The target is a bacterial N-acetylmuramoyl-L-alanine amidase: MLTILLDNGHGNNTPGKKSPVWPDGRQLLEWEFNRDIVARIAHRLDEAGIACHRLVPEENDIALAERCRRANQLARQGDCLLVSVHANAGGGSGGEVFTYPGAARSLEYARIFGQRWPFAFPHLRFRGCKEANFAILRESICPALLTENLFMDNESDCQILLSTEGRDTIARWHVDSIQQILQQFYSSR

The starting design is an 84-residue minibinder: QKKIKVKVKPRPGMTEEEAWEKVRYILNKHMDMSFPDPDHYDKDDPDPLNEVLSQNANEIRGDPERLDKLLKLLREEFDVEVER

The two are predicted to dock like this:
Amino acid sequence: MLTILLDNGHGNNTPGKKSPVWPDGRQLLEWEFNRDIVARIAHRLDEAGIACHRLVPEENDIALAERCRRANQLARQGDCLLVSVHANAGGGSGGEVFTYPGAARSLEYARIFGQRWPFAFPHLRFRGCKEANFAILRESICPALLTENLFMDNESDCQILLSTEGRDTIARWHVDSIQQILQQFYSSR
Amino acid sequence: QKKIKVKVKPRPGMTEEEAWEKVRYILNKHMDMSFPDPDHYDKDDPDPLNEVLSQNANEIRGDPERLDKLLKLLREEFDVEVER
Repeated sequence: MLTILLDNGHGNNTPGKKSPVWPDGRQLLEWEFNRDIVARIAHRLDEAGIACHRLVPEENDIALAERCRRANQLARQGDCLLVSVHANAGGGSGGEVFTYPGAARSLEYARIFGQRWPFAFPHLRFRGCKEANFAILRESICPALLTENLFMDNESDCQILLSTEGRDTIARWHVDSIQQILQQFYSSR
Repeated sequence: QKKIKVKVKPRPGMTEEEAWEKVRYILNKHMDMSFPDPDHYDKDDPDPLNEVLSQNANEIRGDPERLDKLLKLLREEFDVEVER
């Protein structure tokens, strides 16, 4: 049975990783957003009877090597899927998913996240499934995805990231994608 | 199409962080392409900026107008080497 490993990126002591302060006074802190999304995902997976584990319960930042060590300890015990949750910055908009170059199983799973995107966000762009030599993806011994969930420095995107409804939609996108992965690859009935 | 390599050299006085931010802005904003946060890399990773640039250039190598646009934008900020 597949166990879902959830990694909320950064921590409360990570420099930067925040949106502008908007005219209404609100500001996104990425570590808090990532942590909240992971909590929402974990709650829904638990309700669905899907095994999951939060890798970073600490509020402070945990080094990438330690995140990988925790993930790999669990991945040696059984089949796992690592999902690292982030919000993006740098002048774009929309969502994207990263996998390690040449990781065929991870890419199959990332494509399912892409297929589910328009059901969650029919009017927002899915920027694609991309490959990157990220430490969390490279050093994990199980299939691994990193989700970039809209752009903190895009005002329209960030309104979604700050809202309860937007955060619930992002969490449902992850959960629906995970459920489709289980149905497609782990349904032996 | 043959793979290409794109390598940038920061100008004297440009920090690694500044180089990452300039490339990130070019890719995300002007090229509508993905560029990952430098915090996703280990500090010991060899030359990740130029690996990312080569990967993005290869994604569009079949579209000469987009590739030329990318190279033009990079050349405004960096010394750029292209190997085909």

The site on the target combines strands bearing His86, Glu96, Phe98, Lys130, Leu146 and Glu148 with several loops. These supply a glycine-rich stretch from Asn88 to Gly92, the aromatic rings of Phe134 and Phe151, and the positive charges of Lys17, Arg125 and Arg127. The starting binder cannot be placed reliably on the target. All structures here are predictions, and every binding outcome is inferred from them without measurement.

## Design 1: N28Y+Q55K

N28Y+Q55K, in the binder's first and second helices respectively, gives a large predicted gain. The complex now has a defined arrangement, in which Tyr28 hydrogen-bonds to target Asn88 and Glu96 and lies against Gly90, Glu96, Arg127 and Phe151. Binder Lys55 only grazes target Glu131. Tyrosine's broad ring and polar tip seem well suited to this mixed surface, although the pair alone cannot apportion credit. Both substitutions are carried forward.

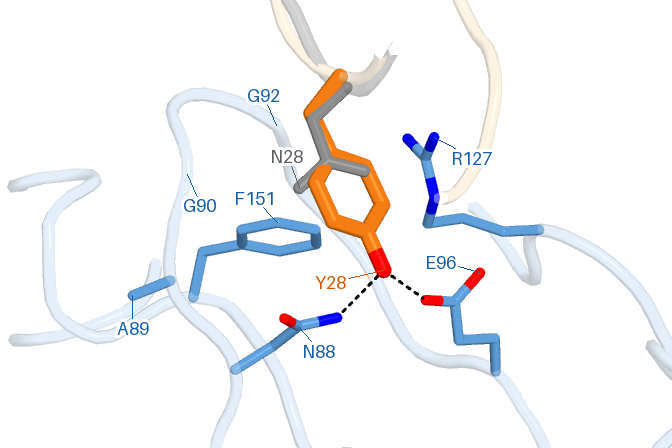
N28Y near target Asn88, Glu96, Arg127 and Phe151, with the old side chain gray, the new one orange and target residues blue. In every panel, a dashed line is a polar contact in that particular model; the description keeps to bonds found in a majority of the models.

## Design 2: P48A+R61Q

With P48A+R61Q, predicted binding is improved. Neither of these second-helix positions keeps contact with the target, before or after. Elsewhere, binder Tyr25 settles against target Gly90, and the salt bridge to target Arg138 passes from binder Asp45 to Asp42. The benefit is presumably indirect, perhaps an adjustment of the helix and the preceding loop. This becomes the best design so far.

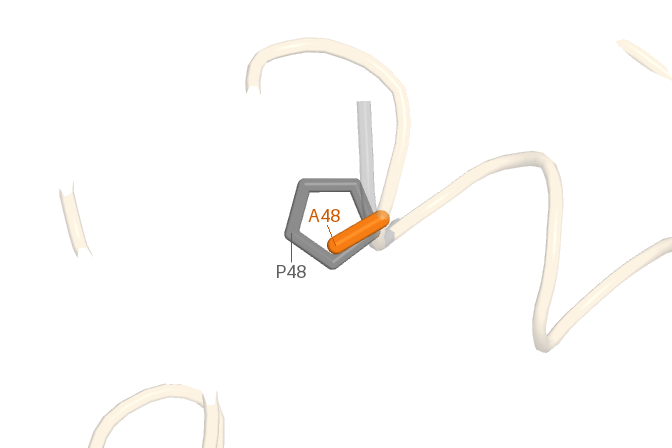
P48A, with no target residue near enough to show.

## Design 3: Y28D+H40Q

Y28D+H40Q brings a large predicted loss and is discarded. Besides removing Tyr28, it replaces the binder's loop residue His40, which nestles against target His86, Phe134 and Leu146, hydrogen-bonds to Glu148 and pairs its backbone with that of Ala135. The variant has no dependable placement. Losing both rings, and bringing an acid toward target Glu96, could each contribute.

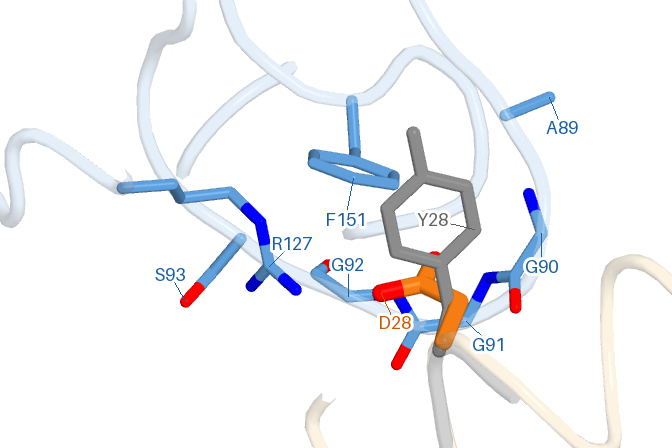
Y28D overlaid on the earlier design's pose, near target Gly90, Arg127 and Phe151.

## Design 4: H40K

H40K is predicted to destabilize the complex greatly and is not kept. Binder Lys40 retains the histidine's packing partners and backbone hydrogen bond, forms a salt bridge with target Glu148 and adds a hydrogen bond to His86. These contacts do not explain the loss. Possibly a flexible, charged chain pays more to shed water here than a compact ring does.

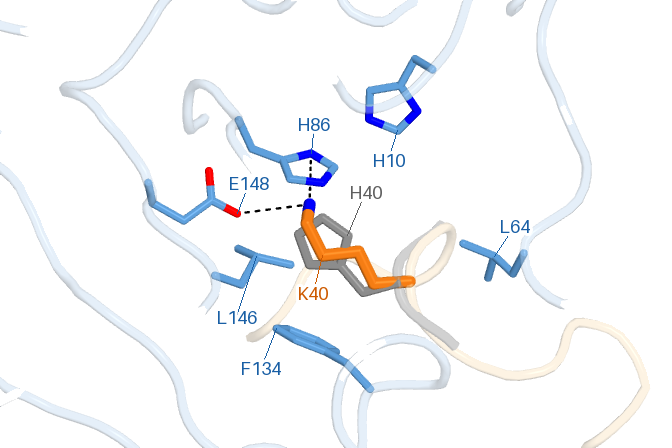
H40K among target His86, Phe134, Leu146 and Glu148.

## Design 5: Y28N

The reversion Y28N sharply reduces predicted binding. Binder Asn28 still touches target Phe151 and makes a hydrogen bond to Arg127, but the bonds to Asn88 and Glu96 disappear along with most of the packing. This single substitution isolates the value of Tyr28, which stays. Asparagine is probably too short to span the same surface.

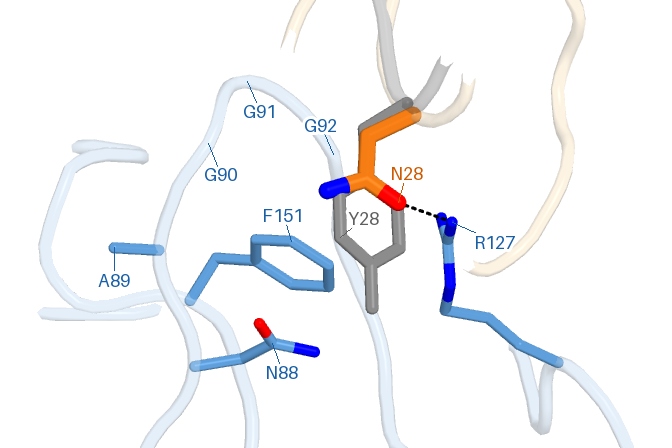
Y28N beside target Asn88, Gly90, Arg127 and Phe151.

## Design 6: R24F+D39Q

A large predicted loss follows R24F+D39Q, and neither is retained. In the best design so far, Arg24 of the first helix hydrogen-bonds to target Asn88 and the Ala89 backbone, despite the like charge of Lys17 nearby. Binder Asp39 forms a salt bridge with that lysine and touches target His10. Phenylalanine cannot donate those hydrogen bonds and glutamine lacks the charge, which may be why the variant cannot be positioned with confidence.

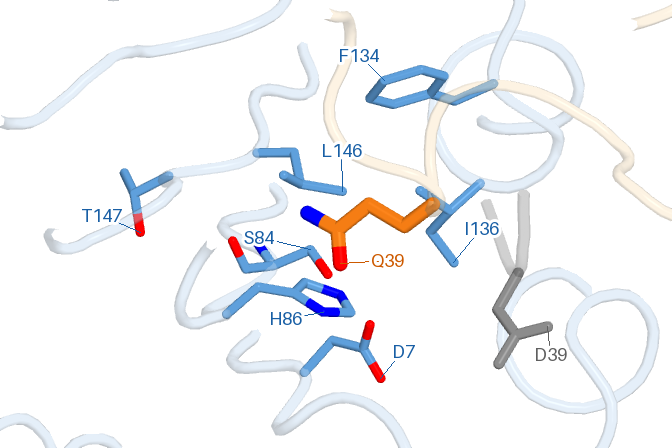
D39Q superimposed on the earlier design's pose, with target His86, Phe134 and Leu146.

## Design 7: Y28S+K55T

Predicted binding is greatly reduced by Y28S+K55T, so the pair is dropped. No reliable arrangement remains. Serine keeps a hydroxyl but lacks the ring that carries it out to target Asn88 and Glu96, while threonine replaces a lysine that here hydrogen-bonds to the backbone of target Glu131. Design 5 suggests that losing the tyrosine could suffice.

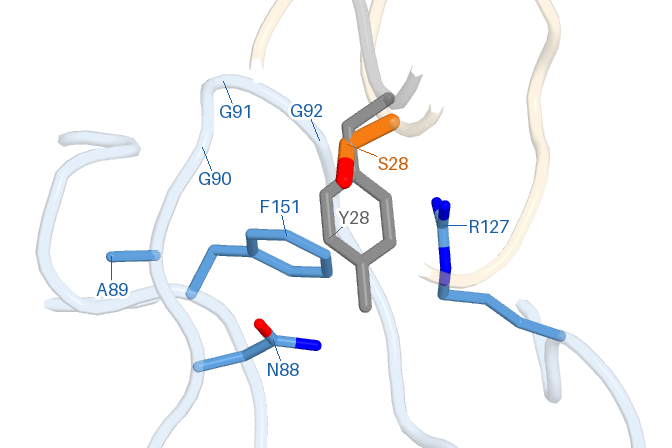
Y28S near target Asn88, Gly90, Arg127 and Phe151.

## Design 8: L27A

L27A is predicted to stabilize the complex. Neither leucine nor alanine at this first-helix position has a lasting target contact. Elsewhere, binder Pro36 gains packing with target Phe98, and binder Arg24 is no longer close to target Lys17, although a backbone hydrogen bond from binder Met33 to target Arg127 is lost. The smaller side chain may let the binder seat itself differently. This is now the best design so far.

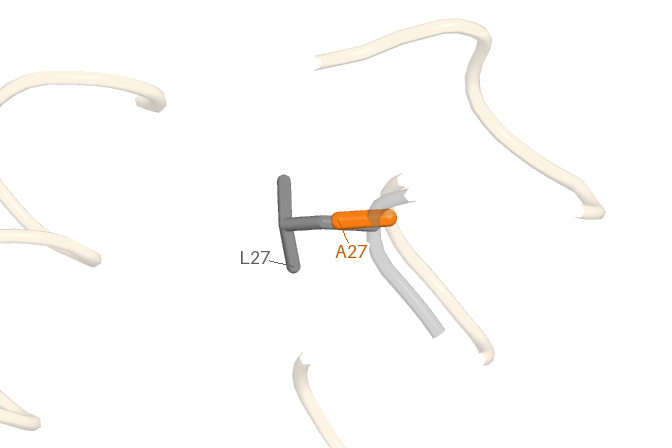
L27A, with no target residue within drawing range.

## Design 9: Y25N+D37V

Y25N+D37V produces a large predicted loss and is set aside. Beforehand, binder Tyr25 rests on target Gly91, and binder Asp37 forms a salt bridge with target Lys17 while lying near the like-charged Glu30. Afterward, the binder's position is uncertain. Any relief of repulsion apparently fails to offset removing the ring and the salt bridge together.

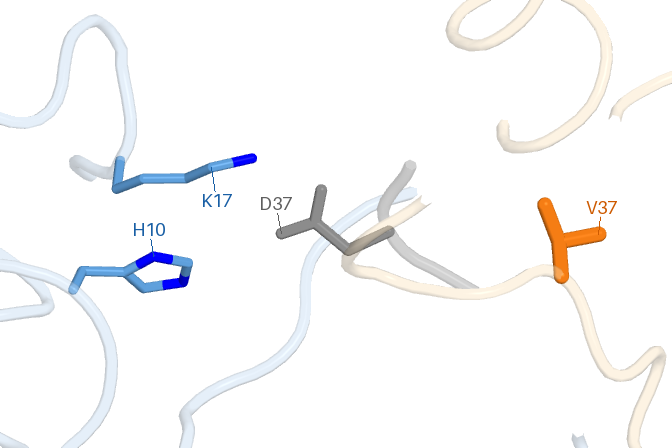
D37V laid over the earlier design's pose, near target His10 and Lys17.

## Design 10: S34K+D37L

The loop substitutions S34K+D37L are predicted to destabilize the complex severely, and both are abandoned. Binder Ser34 had hydrogen-bonded to target Glu96 and Lys130, a role suited to a small hydroxyl that both donates and accepts. Lysine may crowd this spot and repel Lys130, while leucine cannot pair with target Lys17. The variant's placement is too uncertain to check either idea.

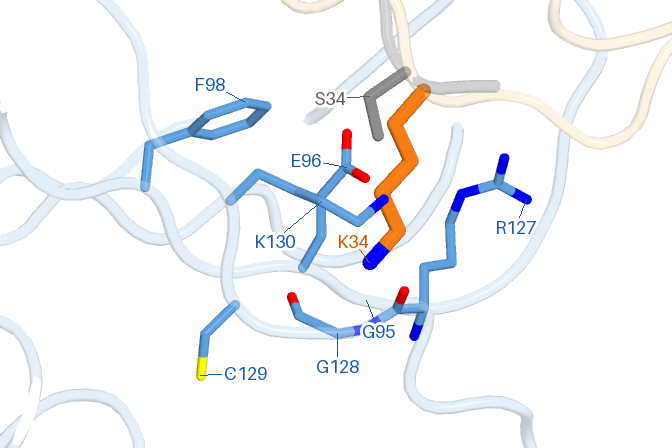
S34K overlaid on the earlier design's pose, beside target Glu96, Phe98, Arg127 and Lys130.

## Design 11: Y25Q

Y25Q reduces predicted binding. Binder Gln25 lies against target Gly90, whereas the tyrosine covered Gly91. Glycines leave their backbone exposed, and a flat aromatic ring probably covers it better than a flexible amide side chain. The binder keeps Tyr25.

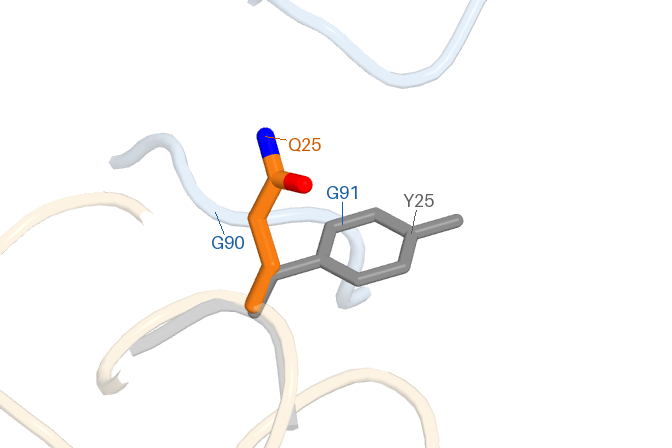
Y25Q next to target Gly90 and Gly91.

## Design 12: K55Q

Restoring the starting residue with K55Q gives a predicted loss. Binder Lys55 makes only glancing contact with target Glu131, and glutamine has no persistent contact at all. Attraction between opposite charges, which needs no tight packing, may explain why so peripheral a lysine matters. It is retained.

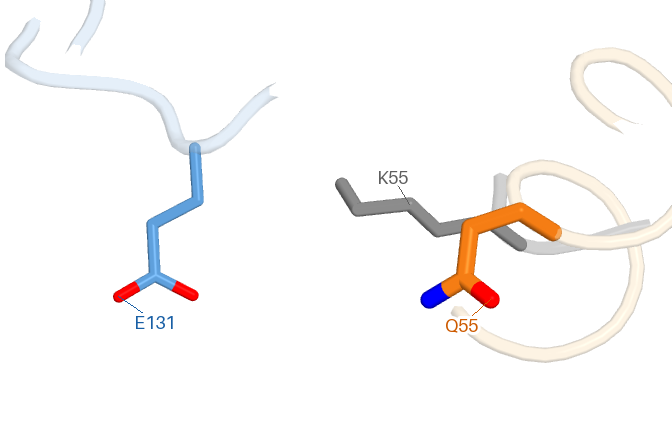
K55Q with target Glu131.

## Design 13: H40Y+K55H

For H40Y+K55H, predicted binding is reduced, and the best design so far stands. Binder Tyr40 preserves the histidine's packing and backbone bond and hydrogen-bonds to both target His86 and Glu148, so the larger ring appears to fit. Binder His55 loses the light contact with target Glu131. That is a plausible cost, but this pair does not separate the two effects.

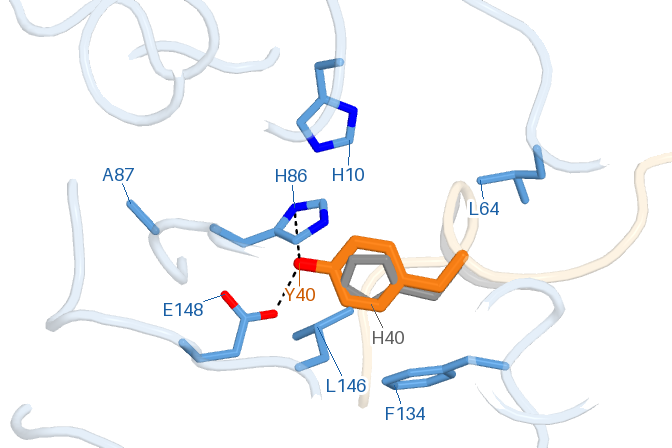
H40Y among target His86, Phe134, Leu146 and Glu148.

## Design 14: R24G

R24G causes a large predicted loss and is rejected. Binder Gly24 merely brushes target Gly90, and the hydrogen bonds to Asn88 and the Ala89 backbone vanish. Binder Tyr28 also loses its packing against target Glu96. The arginine seems to secure this part of the interface, and glycine may additionally loosen the helix.

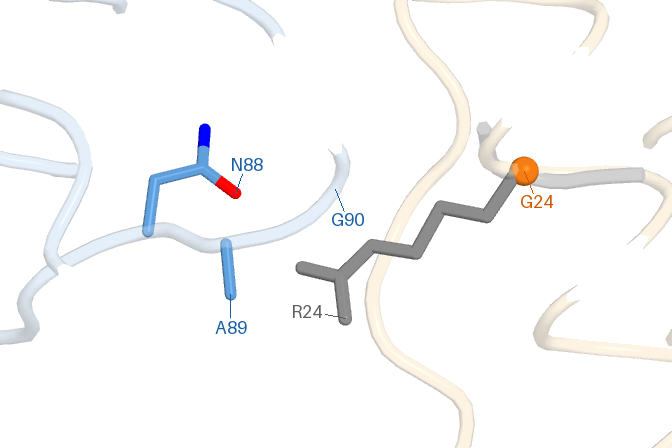
R24G beside target Asn88, Ala89 and Gly90.

## Design 15: K29Y+P36F

With K29Y+P36F, predicted binding falls steeply, and neither substitution is kept. Binder Lys29 had rested against target Gly91, and binder Pro36 against target Phe98 and Phe134. The variant finds no well-defined position. Proline offers a compact nonpolar surface while restraining the loop, so phenylalanine may disturb both fit and shape, though the new tyrosine could share the blame.

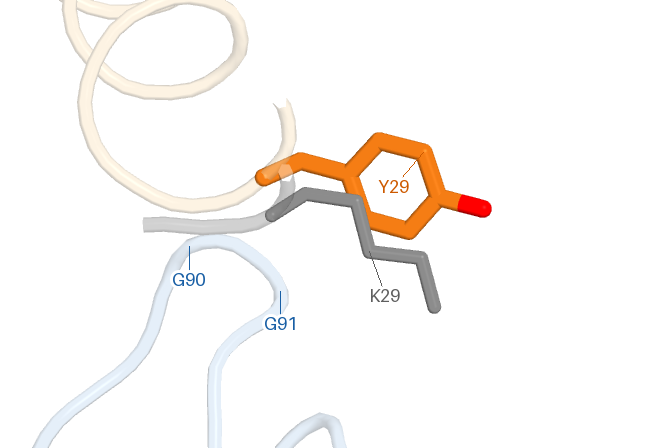
K29Y near target Gly90 and Gly91.

## Design 16: K55H

On its own, K55H yields a large predicted loss, so lysine stays. The faint contact with target Glu131 disappears, as it does with glutamine, consistent with a mostly neutral histidine losing the charge attraction. So small a contact change does not explain the size of the loss. Design 13 fares less badly with the same substitution, suggesting that binder Tyr40 is not the liability there.

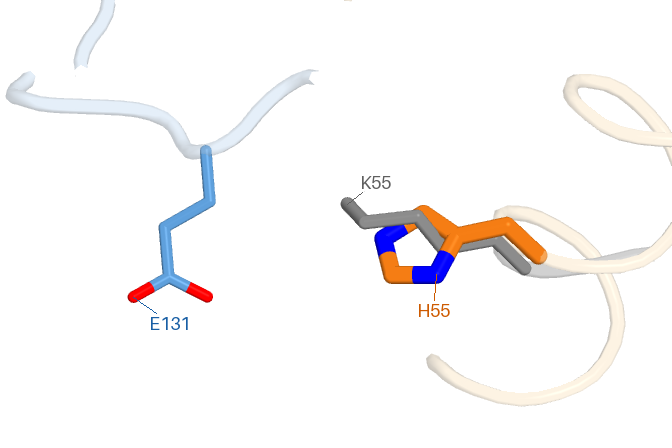
K55H with target Glu131.

## Design 17: D32Q+H40Y

D32Q+H40Y is predicted to destabilize the complex markedly and is not adopted. Binder Asp32 forms salt bridges with target Arg125 and Arg127, whereas glutamine scarcely reaches them. Binder Tyr40 repeats its contacts from design 13, and binder Met33 regains its backbone bond to target Arg127. The lost salt bridges are the likelier cause, although D32Q is not tested alone.

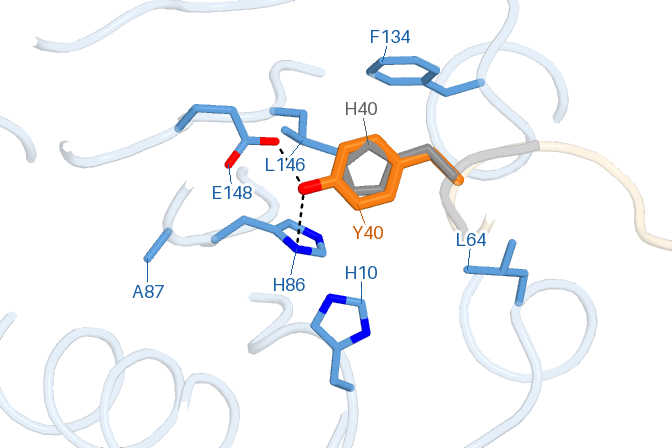
H40Y surrounded by target His10, His86, Phe134, Leu146 and Glu148.

## Design 18: R24W+D37L

R24W+D37L leads to a large predicted loss and is discarded. The binder can no longer be placed with any certainty. Tryptophan is unlikely to reproduce arginine's hydrogen bonds to target Asn88 and Ala89, and leucine forfeits the salt bridge to target Lys17. Hydrophobic bulk appears a poor substitute for these polar pairings.

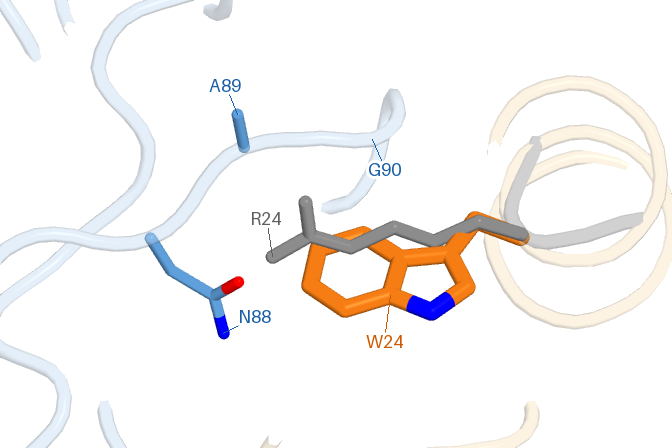
R24W superimposed on the earlier design's pose, near target Asn88, Ala89 and Gly90.

## The resulting binder

The best design overall is design 8, which carries L27A+N28Y+P48A+Q55K+R61Q and shows a large predicted gain over the start, with a confidently modelled interface.

Its sequence is: QKKIKVKVKPRPGMTEEEAWEKVRYIAYKHMDMSFPDPDHYDKDDPDALNEVLSKNANEIQGDPERLDKLLKLLREEFDVEVER

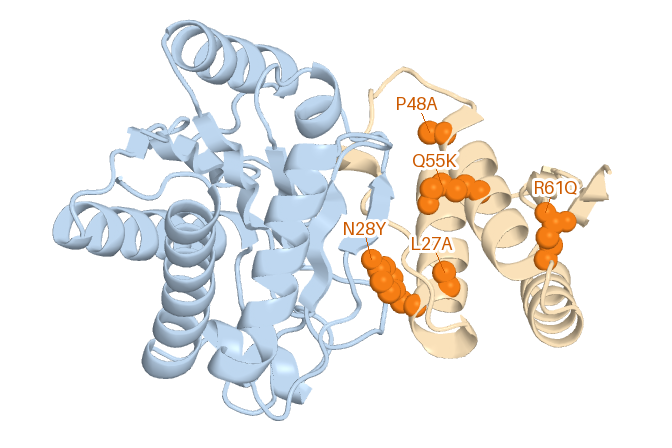
The whole final complex, with the target pale blue, the binder pale orange and side chains that differ from the start as orange spheres.

## What the target asks of a binder

The predictions favor a helix set against the target's glycine-rich loop. On the binder, position 28 calls for tyrosine, whose ring packs while its hydroxyl can reach target Asn88 and Glu96. Position 24 favors a long hydrogen-bond donor such as arginine, and position 25 an aromatic face. In the second helix, lysine at 55, near target Glu131, outperforms glutamine and histidine. Single substitutions support each of these choices, as well as alanine over leucine at 27, away from direct contact.

In the binder's loop, position 40 suits histidine and may tolerate tyrosine, but disfavors lysine despite a modelled salt bridge. Paired substitutions suggest, less firmly, keeping a small hydroxyl at 34, proline at 36, an acid at 32 for target Arg125 and Arg127, and acids at 37 and 39 for target Lys17. The predictions argue against shortening the binder's Arg24 or Tyr28, neutralizing these acids, or trading matched polar contacts for hydrophobic bulk.